The target was a bacterial DUF433 domain-containing protein, or possibly one domain of it. Its binding site was mostly helical, a mix of hydrophobic and charged side chains bordered by loops. The binder was a 126-residue nanobody.

Target sequence: MTTNVAKTQWQYLEKRPHSWRQQLCFQGRRLKAFDVWSDMIVNDMTPQEAALNWELPLAAIYEAIDYCERNQQLLKQEAEEERHRLEAKGISVESKIIA

Starting nanobody: QVQLQESGGGLVQPGSSLRLSCAASGFSENSASDHWVRQAPGKGPEWVSIINVPLGSTNYATSVKGRFSISRDNPSKTLYLQMNSLRPEDSAVYYCAREVPKGKRRFEGYETEAYRGQGTQVTVSS

The structures were computed rather than measured, so every effect on binding is a prediction. Numbering runs sequentially along each chain, not by an antibody scheme, and all substitutions were in the binder.

At the start, binder P54 in CDR2 lay against target W37, S38, I41 and V42, and binder L55 against target F34, W37, L75 and K76. CDR1 met target V42 and N43, while CDR3 reached target R29, D35, W54 and E55. Each trial was made from and compared with the best design so far, called the parent.

## Trial 1: S31Y

Introducing S31Y gave a large decline in predicted binding. In CDR1, the serine had only grazed target V42, and with tyrosine the nanobody could not be placed reliably. There may have been too little room for a ring, and the starting design remained the parent.

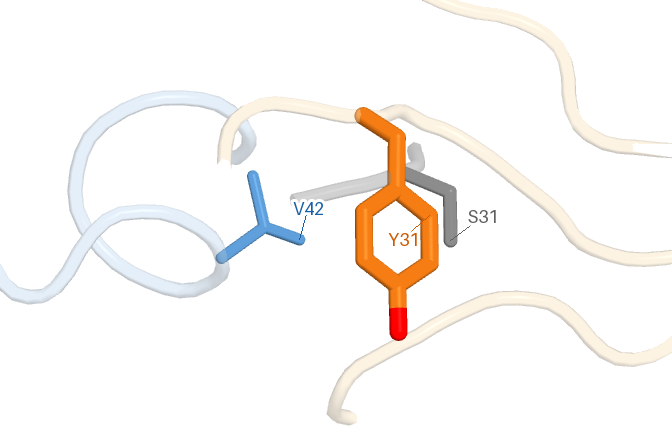
S31Y laid onto the parent's pose near target V42, with the old side chain gray, the new one orange and the target residue blue. Dashes in these pictures mark polar contacts in a single prediction; the description keeps to bonds found in a majority of the models.

## Trial 2: N52W+R105K

Predicted affinity after N52W+R105K was greatly reduced. Binder N52 in CDR2 had brushed target F34 and A79, and binder R105 in CDR3 had rested on target E55. The variant had no dependable binding mode, so crowding by tryptophan could not be separated from the loss of arginine's broad charged group.

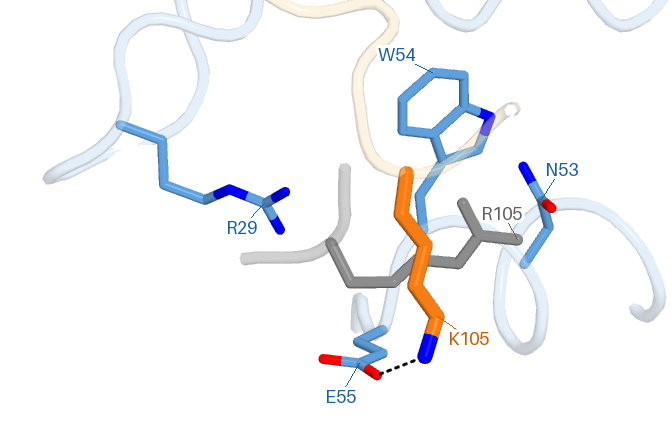
R105K with target R29, N53, W54 and E55.

## Trial 3: V53L

According to the model, V53L probably impaired recognition of the target severely. The CDR2 valine had sat against target V42, and the leucine variant yielded no convincing complex. Both side chains are hydrophobic, so the compact, beta-branched shape of valine was likely what mattered.

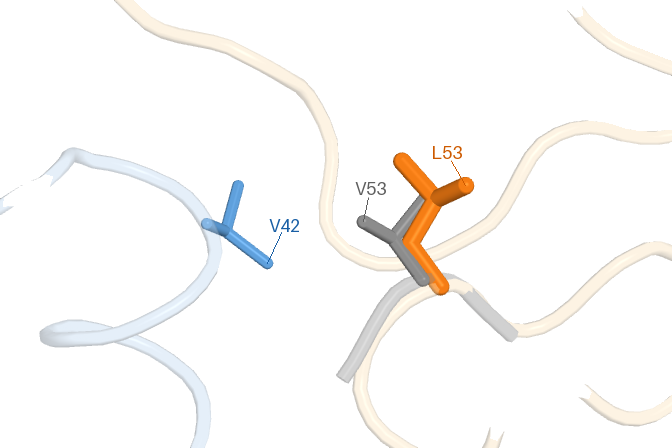
V53L beside target V42.

## Trial 4: A32L+G109Y

With A32L+G109Y, binding was expected to increase relative to the parent. In CDR1, alanine had scarcely reached target V42, whereas leucine lay against both S38 and V42. In CDR3, glycine had skimmed target R30 and L31, whereas tyrosine leaned on R30. Elsewhere, binder S57 gained contact with target K76, and binder Y110 met and hydrogen-bonded to target D39, although binder N30 lost its backbone hydrogen bond to target N43.

Either larger side chain may have filled spare space, but neither was introduced alone. Both were carried forward.

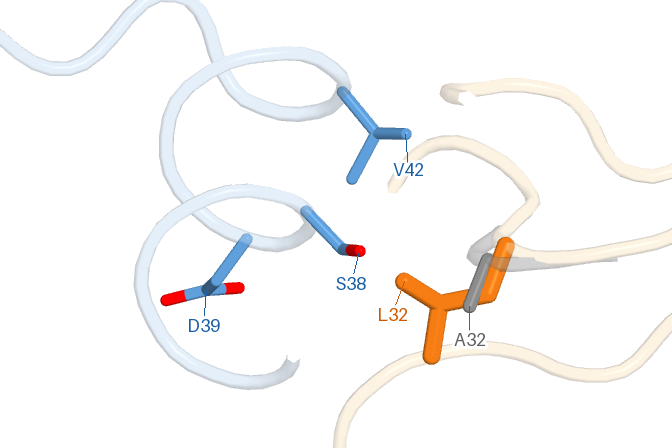
A32L with target S38, D39 and V42.

## Trial 5: S31I+R106H

With S31I+R106H in place, the modelled nanobody plausibly bound much worse. Binder S31 had lightly touched target V42, while binder R106 in CDR3 had no persistent contact in this parent. The variant could not be positioned with confidence. Crowding at position 31 would agree with S31Y, though the histidine may have contributed.

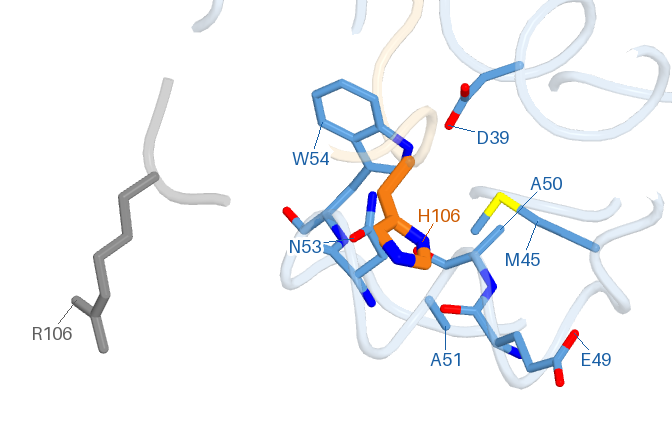
R106H laid onto the parent's pose, with target D39, M45, E49, A50, A51, N53 and W54.

## Trial 6: P54V+K104R

Introducing P54V+K104R brought a steep decline in predicted binding. Valine kept proline's contacts with target W37, S38 and I41 but lost V42. In CDR3, lysine had grazed target N53, and arginine added only glancing contacts with target N43 and M45. Proline's ring may have both shaped CDR2 and fitted the helix, but the pairing left the cause uncertain.

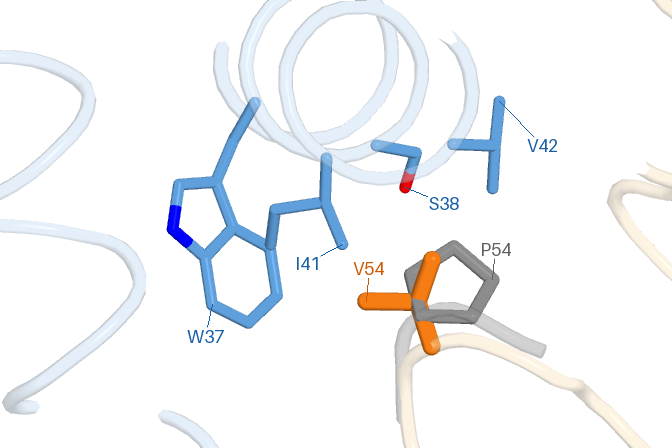
P54V with target W37, S38, I41 and V42.

## Trial 7: L55D

Computed affinity after L55D was sharply reduced. Leucine had nestled among target F34, W37, L75 and K76, and the aspartate variant found no reliable placement. Burying a carboxylate in this largely nonpolar patch would presumably cost more than the nearby lysine could repay.

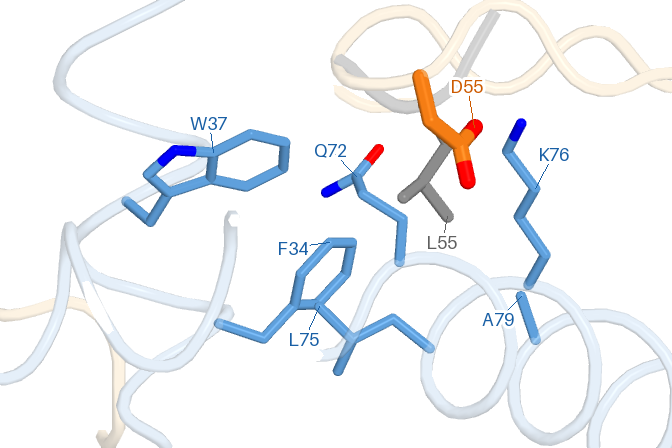
L55D laid onto the parent's pose, with target F34, W37, Q72, L75, K76 and A79.

## Trial 8: Y109F

In the model, Y109F probably left recognition of the target intact. Tyrosine had rested on target R30, whereas phenylalanine only brushed target W54, and binder P54 lost contact with target I41. Neither the hydroxyl nor the contact with target R30 seemed essential. With no clear gain, the parent kept its tyrosine.

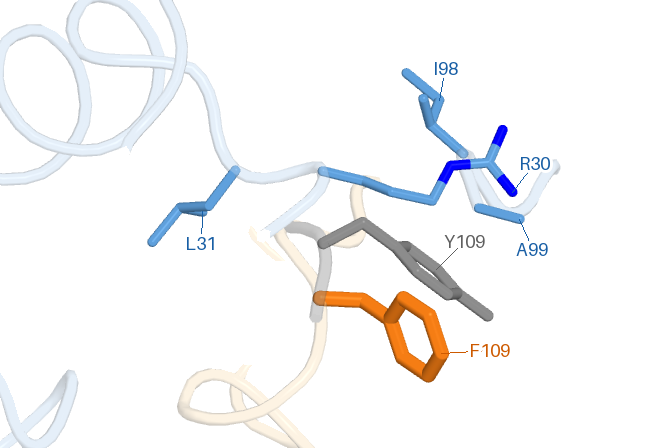
Y109F with target R30, L31, I98 and A99.

## Trial 9: P54E

With P54E, binding was expected to fall far below that of the parent. Proline had covered target W37, S38, I41 and V42, and no trustworthy complex emerged with glutamate. A flexible, charged side chain probably suited this mostly hydrophobic surface poorly, especially with target D35 and D39 nearby.

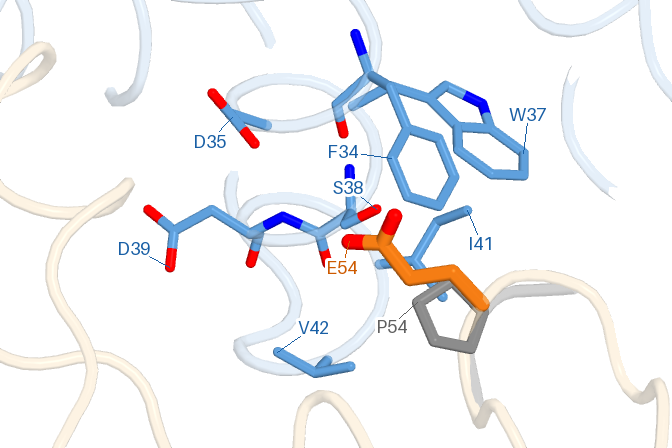
P54E laid onto the parent's pose, with target F34, D35, W37, S38, D39, I41 and V42.

## Trial 10: Y109R+E113D

Carrying Y109R+E113D, the modelled nanobody plausibly bound about as well as the parent. Arginine traded tyrosine's contact with target R30 for light touches on target L31 and W54. Shortening binder E113, also in CDR3, removed a marginal contact with target I98. Both positions appeared tolerant, but neither substitution was kept.

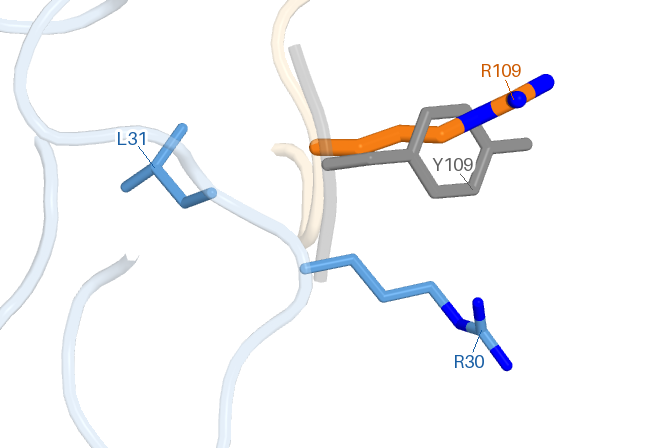
Y109R with target R30 and L31.

## Trial 11: K104E+Y115I

Introducing K104E+Y115I produced a large drop in predicted binding. In CDR3, binder K104 had just reached target N53 and binder Y115 had lain against target I98. The variant's placement was uncertain. Reversing a charge near an acidic part of the target could have been costly, but so could replacing the ring with isoleucine.

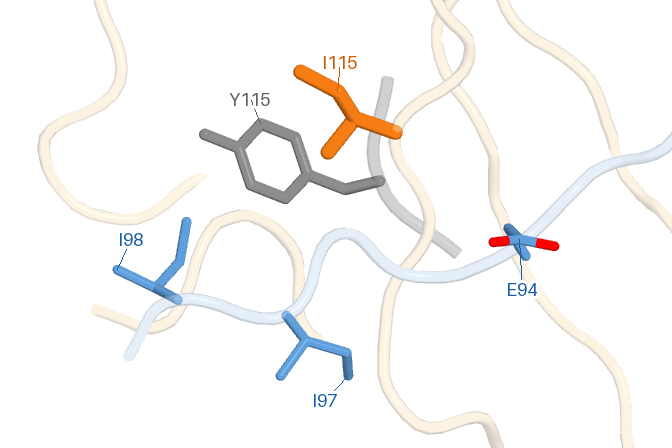
Y115I with target E94, I97 and I98.

## Trial 12: S28T+A114I

Predicted affinity after S28T+A114I was improved. In CDR3, isoleucine preserved alanine's backbone-to-backbone hydrogen bond with target K96 and added contact with target V93. In CDR1, neither serine nor threonine at position 28 engaged the target consistently. The added hydrophobic contact was the more visible explanation, though no variant isolated it. Both substitutions passed into the new parent.

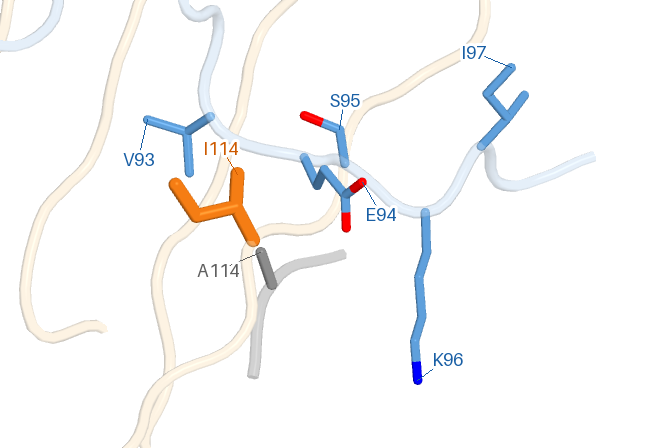
A114I with target V93, E94, S95, K96 and I97.

## Trial 13: L55F+Y115S

The model suggested that L55F+Y115S greatly impaired recognition. Binder L55 had fitted against target F34, W37, L75 and K76, while binder Y115 now only skimmed target K96. No credible complex was obtained. Phenylalanine may have been too bulky for the leucine's site, but an effect of the serine could not be excluded.

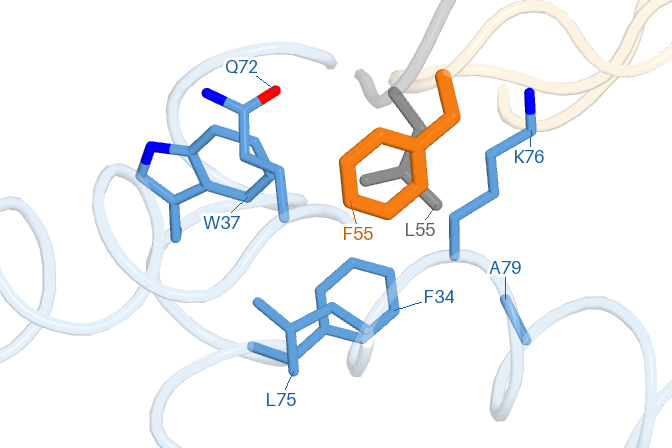
L55F with target F34, W37, Q72, L75, K76 and A79.

## Trial 14: V53W

With V53W, binding was expected to decrease steeply relative to the parent. Valine's close contact with target V42 gave way to glancing ones with target S38 and V42, and binder P45 lost contact with target S92. As with leucine, a larger hydrophobic side chain seemed unable to reproduce valine's fit.

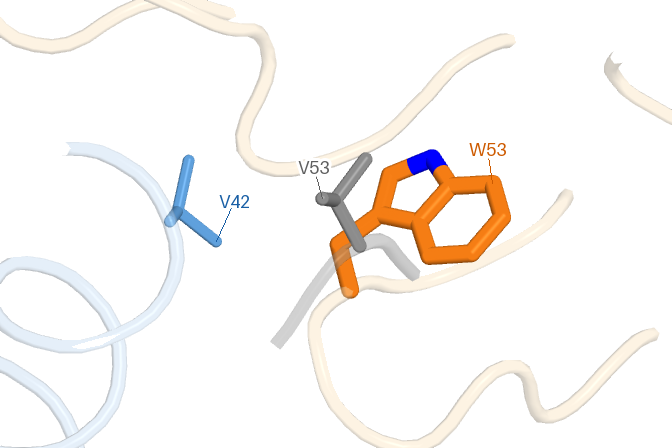
V53W beside target V42.

## Trial 15: L55E

With L55E in place, the modelled nanobody plausibly bound far worse. It adopted a different pose, in which glutamate had left the leucine's patch at target F34, W37, L75 and K76 and only grazed target D35, D39 and W54. Together with L55D, this suggested that the patch disfavored a carboxylate of either length.

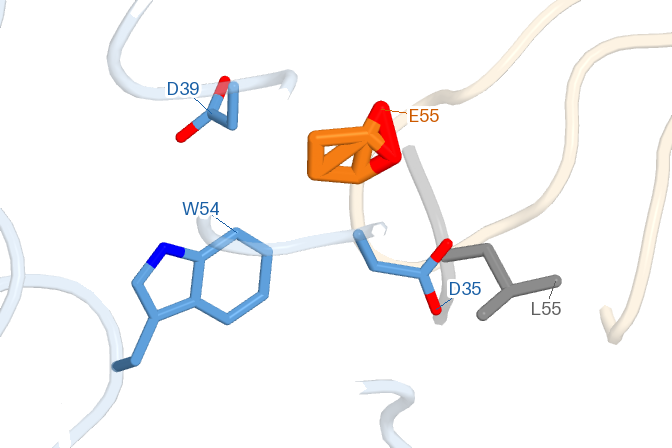
L55E with target D35, D39 and W54, the parent laid onto the new pose.

## Trial 16: E29F+Y115E

Introducing E29F+Y115E led to a large decline in computed binding. Binder E29 in CDR1 had brushed target N43, and binder Y115 target K96, but neither replacement held a contact. The pose shifted, bringing binder A97 onto target I97 while separating binder P45, P54 and N59 from their packing partners, target S92, W37 and E80 respectively. The faint original contacts did not explain so broad a change.

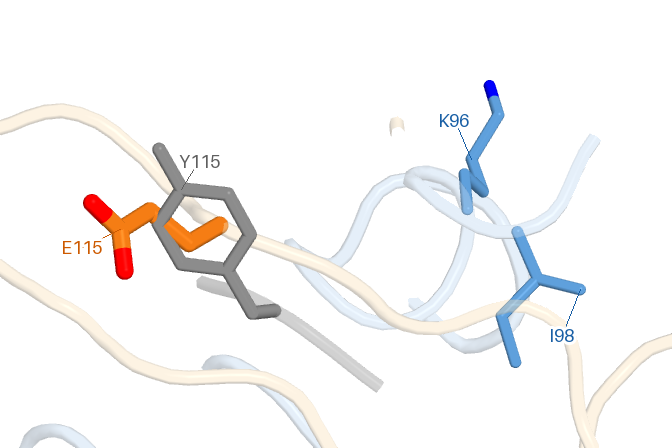
Y115E with target K96 and I98.

## Trial 17: S31L

Predicted affinity after S31L was much reduced. Serine had made only slight contact with target V42, yet the leucine variant could not be placed convincingly. Every larger residue tried here fared alike, suggesting that CDR1 needed serine's small size or its hydroxyl.

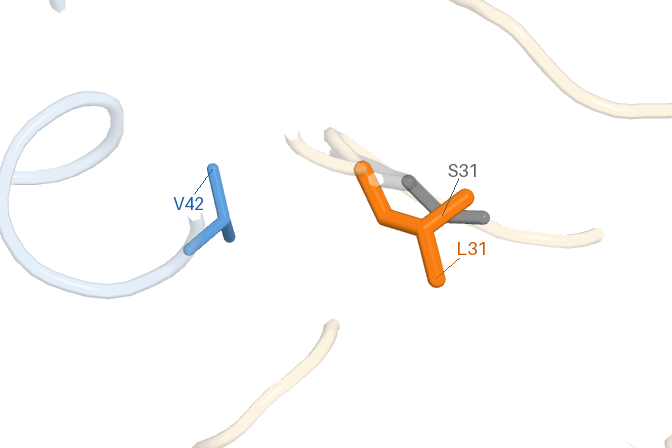
S31L laid onto the parent's pose near target V42.

## Trial 18: E29L+N30Q

By the model's account, E29L+N30Q probably weakened recognition considerably. Leucine lay against target N43, which glutamate had hardly reached. Glutamine, like asparagine before it, contacted target V42 and hydrogen-bonded to its backbone, now through its own backbone. However, the pose shifted, and binder P45, W47 and P54 lost contact with target S92, R83 and W37 respectively. The local fit of CDR1 may have come at the expense of the wider interface.

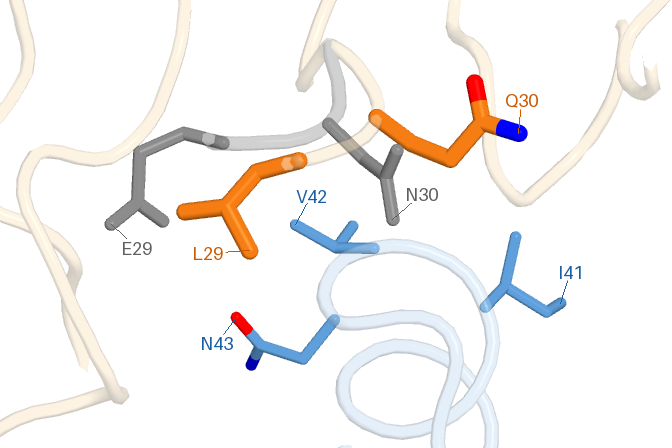
E29L+N30Q with target I41, V42 and N43, the parent laid onto the new pose.

## Trial 19: Y115H

With Y115H, binding was expected to increase relative to the parent. Tyrosine had only grazed target K96, and histidine had no lasting target contact, but binder F107 gained contact with target W54. An indirect adjustment of CDR3 was possible, although the contacts at position 115 did not themselves explain the gain. The substitution was kept.

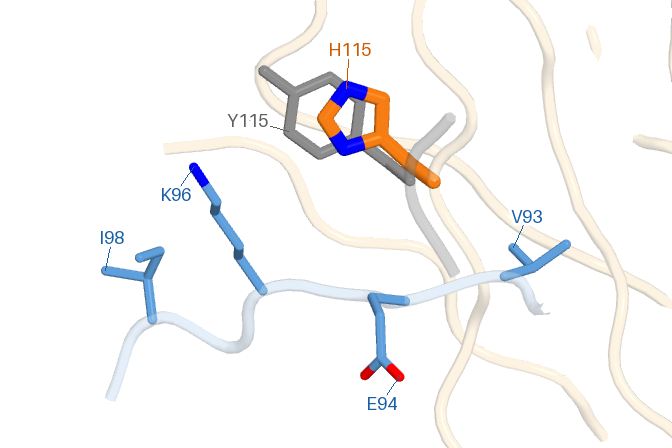
Y115H with target V93, E94, K96 and I98.

## The resulting design

The best design combined S28T+A32L+G109Y+A114I+Y115H. It was predicted to bind far better than the start, with a confidently modelled interface.

Final nanobody: QVQLQESGGGLVQPGSSLRLSCAASGFTENSLSDHWVRQAPGKGPEWVSIINVPLGSTNYATSVKGRFSISRDNPSKTLYLQMNSLRPEDSAVYYCAREVPKGKRRFEYYETEIHRGQGTQVTVSS

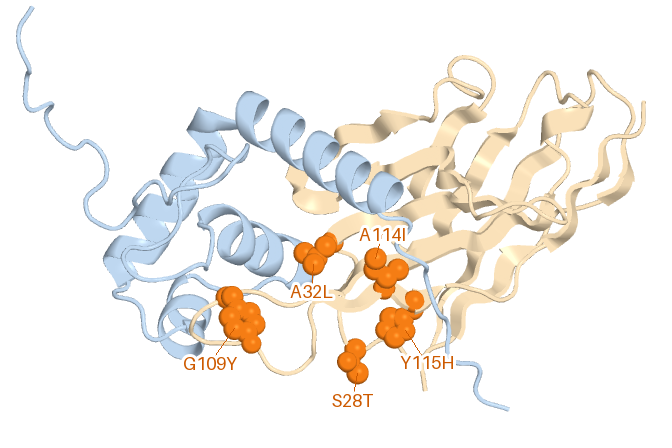
The whole final complex, with the target pale blue, the binder pale orange and the side chains that differ from the start as orange spheres.

## What the target wants from a binder

The predictions favored a closely fitted hydrophobic CDR2: a compact valine at 53 against target V42, proline at 54 across target W37, S38, I41 and V42, and leucine at 55 among target F34, W37, L75 and K76. In CDR1 they favored a small serine at 31, and the best design retained binder N30, hydrogen-bonded to the backbone of target V42. Larger aliphatic residues at binder 32 and 114 reached target V42 and V93 respectively, though each arrived with a second substitution.

Polar and aromatic contacts surrounded this core in the final model. Target D39 formed a salt bridge with binder R105 and a hydrogen bond with binder Y110, and both joined binder F107 against target W54. Binder N59 hydrogen-bonded to target E80, and the binder's framework W47 lay against target R83 and E87. None of these binder residues was varied alone. Binder position 109 accepted tyrosine, phenylalanine or arginine, and histidine was preferred to tyrosine at 115.

The predictions argued against acidic residues at binder 54 or 55 and extra bulk at 31 or 53, even where the existing contact looked slight. They also disfavored changes that added a local contact while pulling CDR2 away from target W37.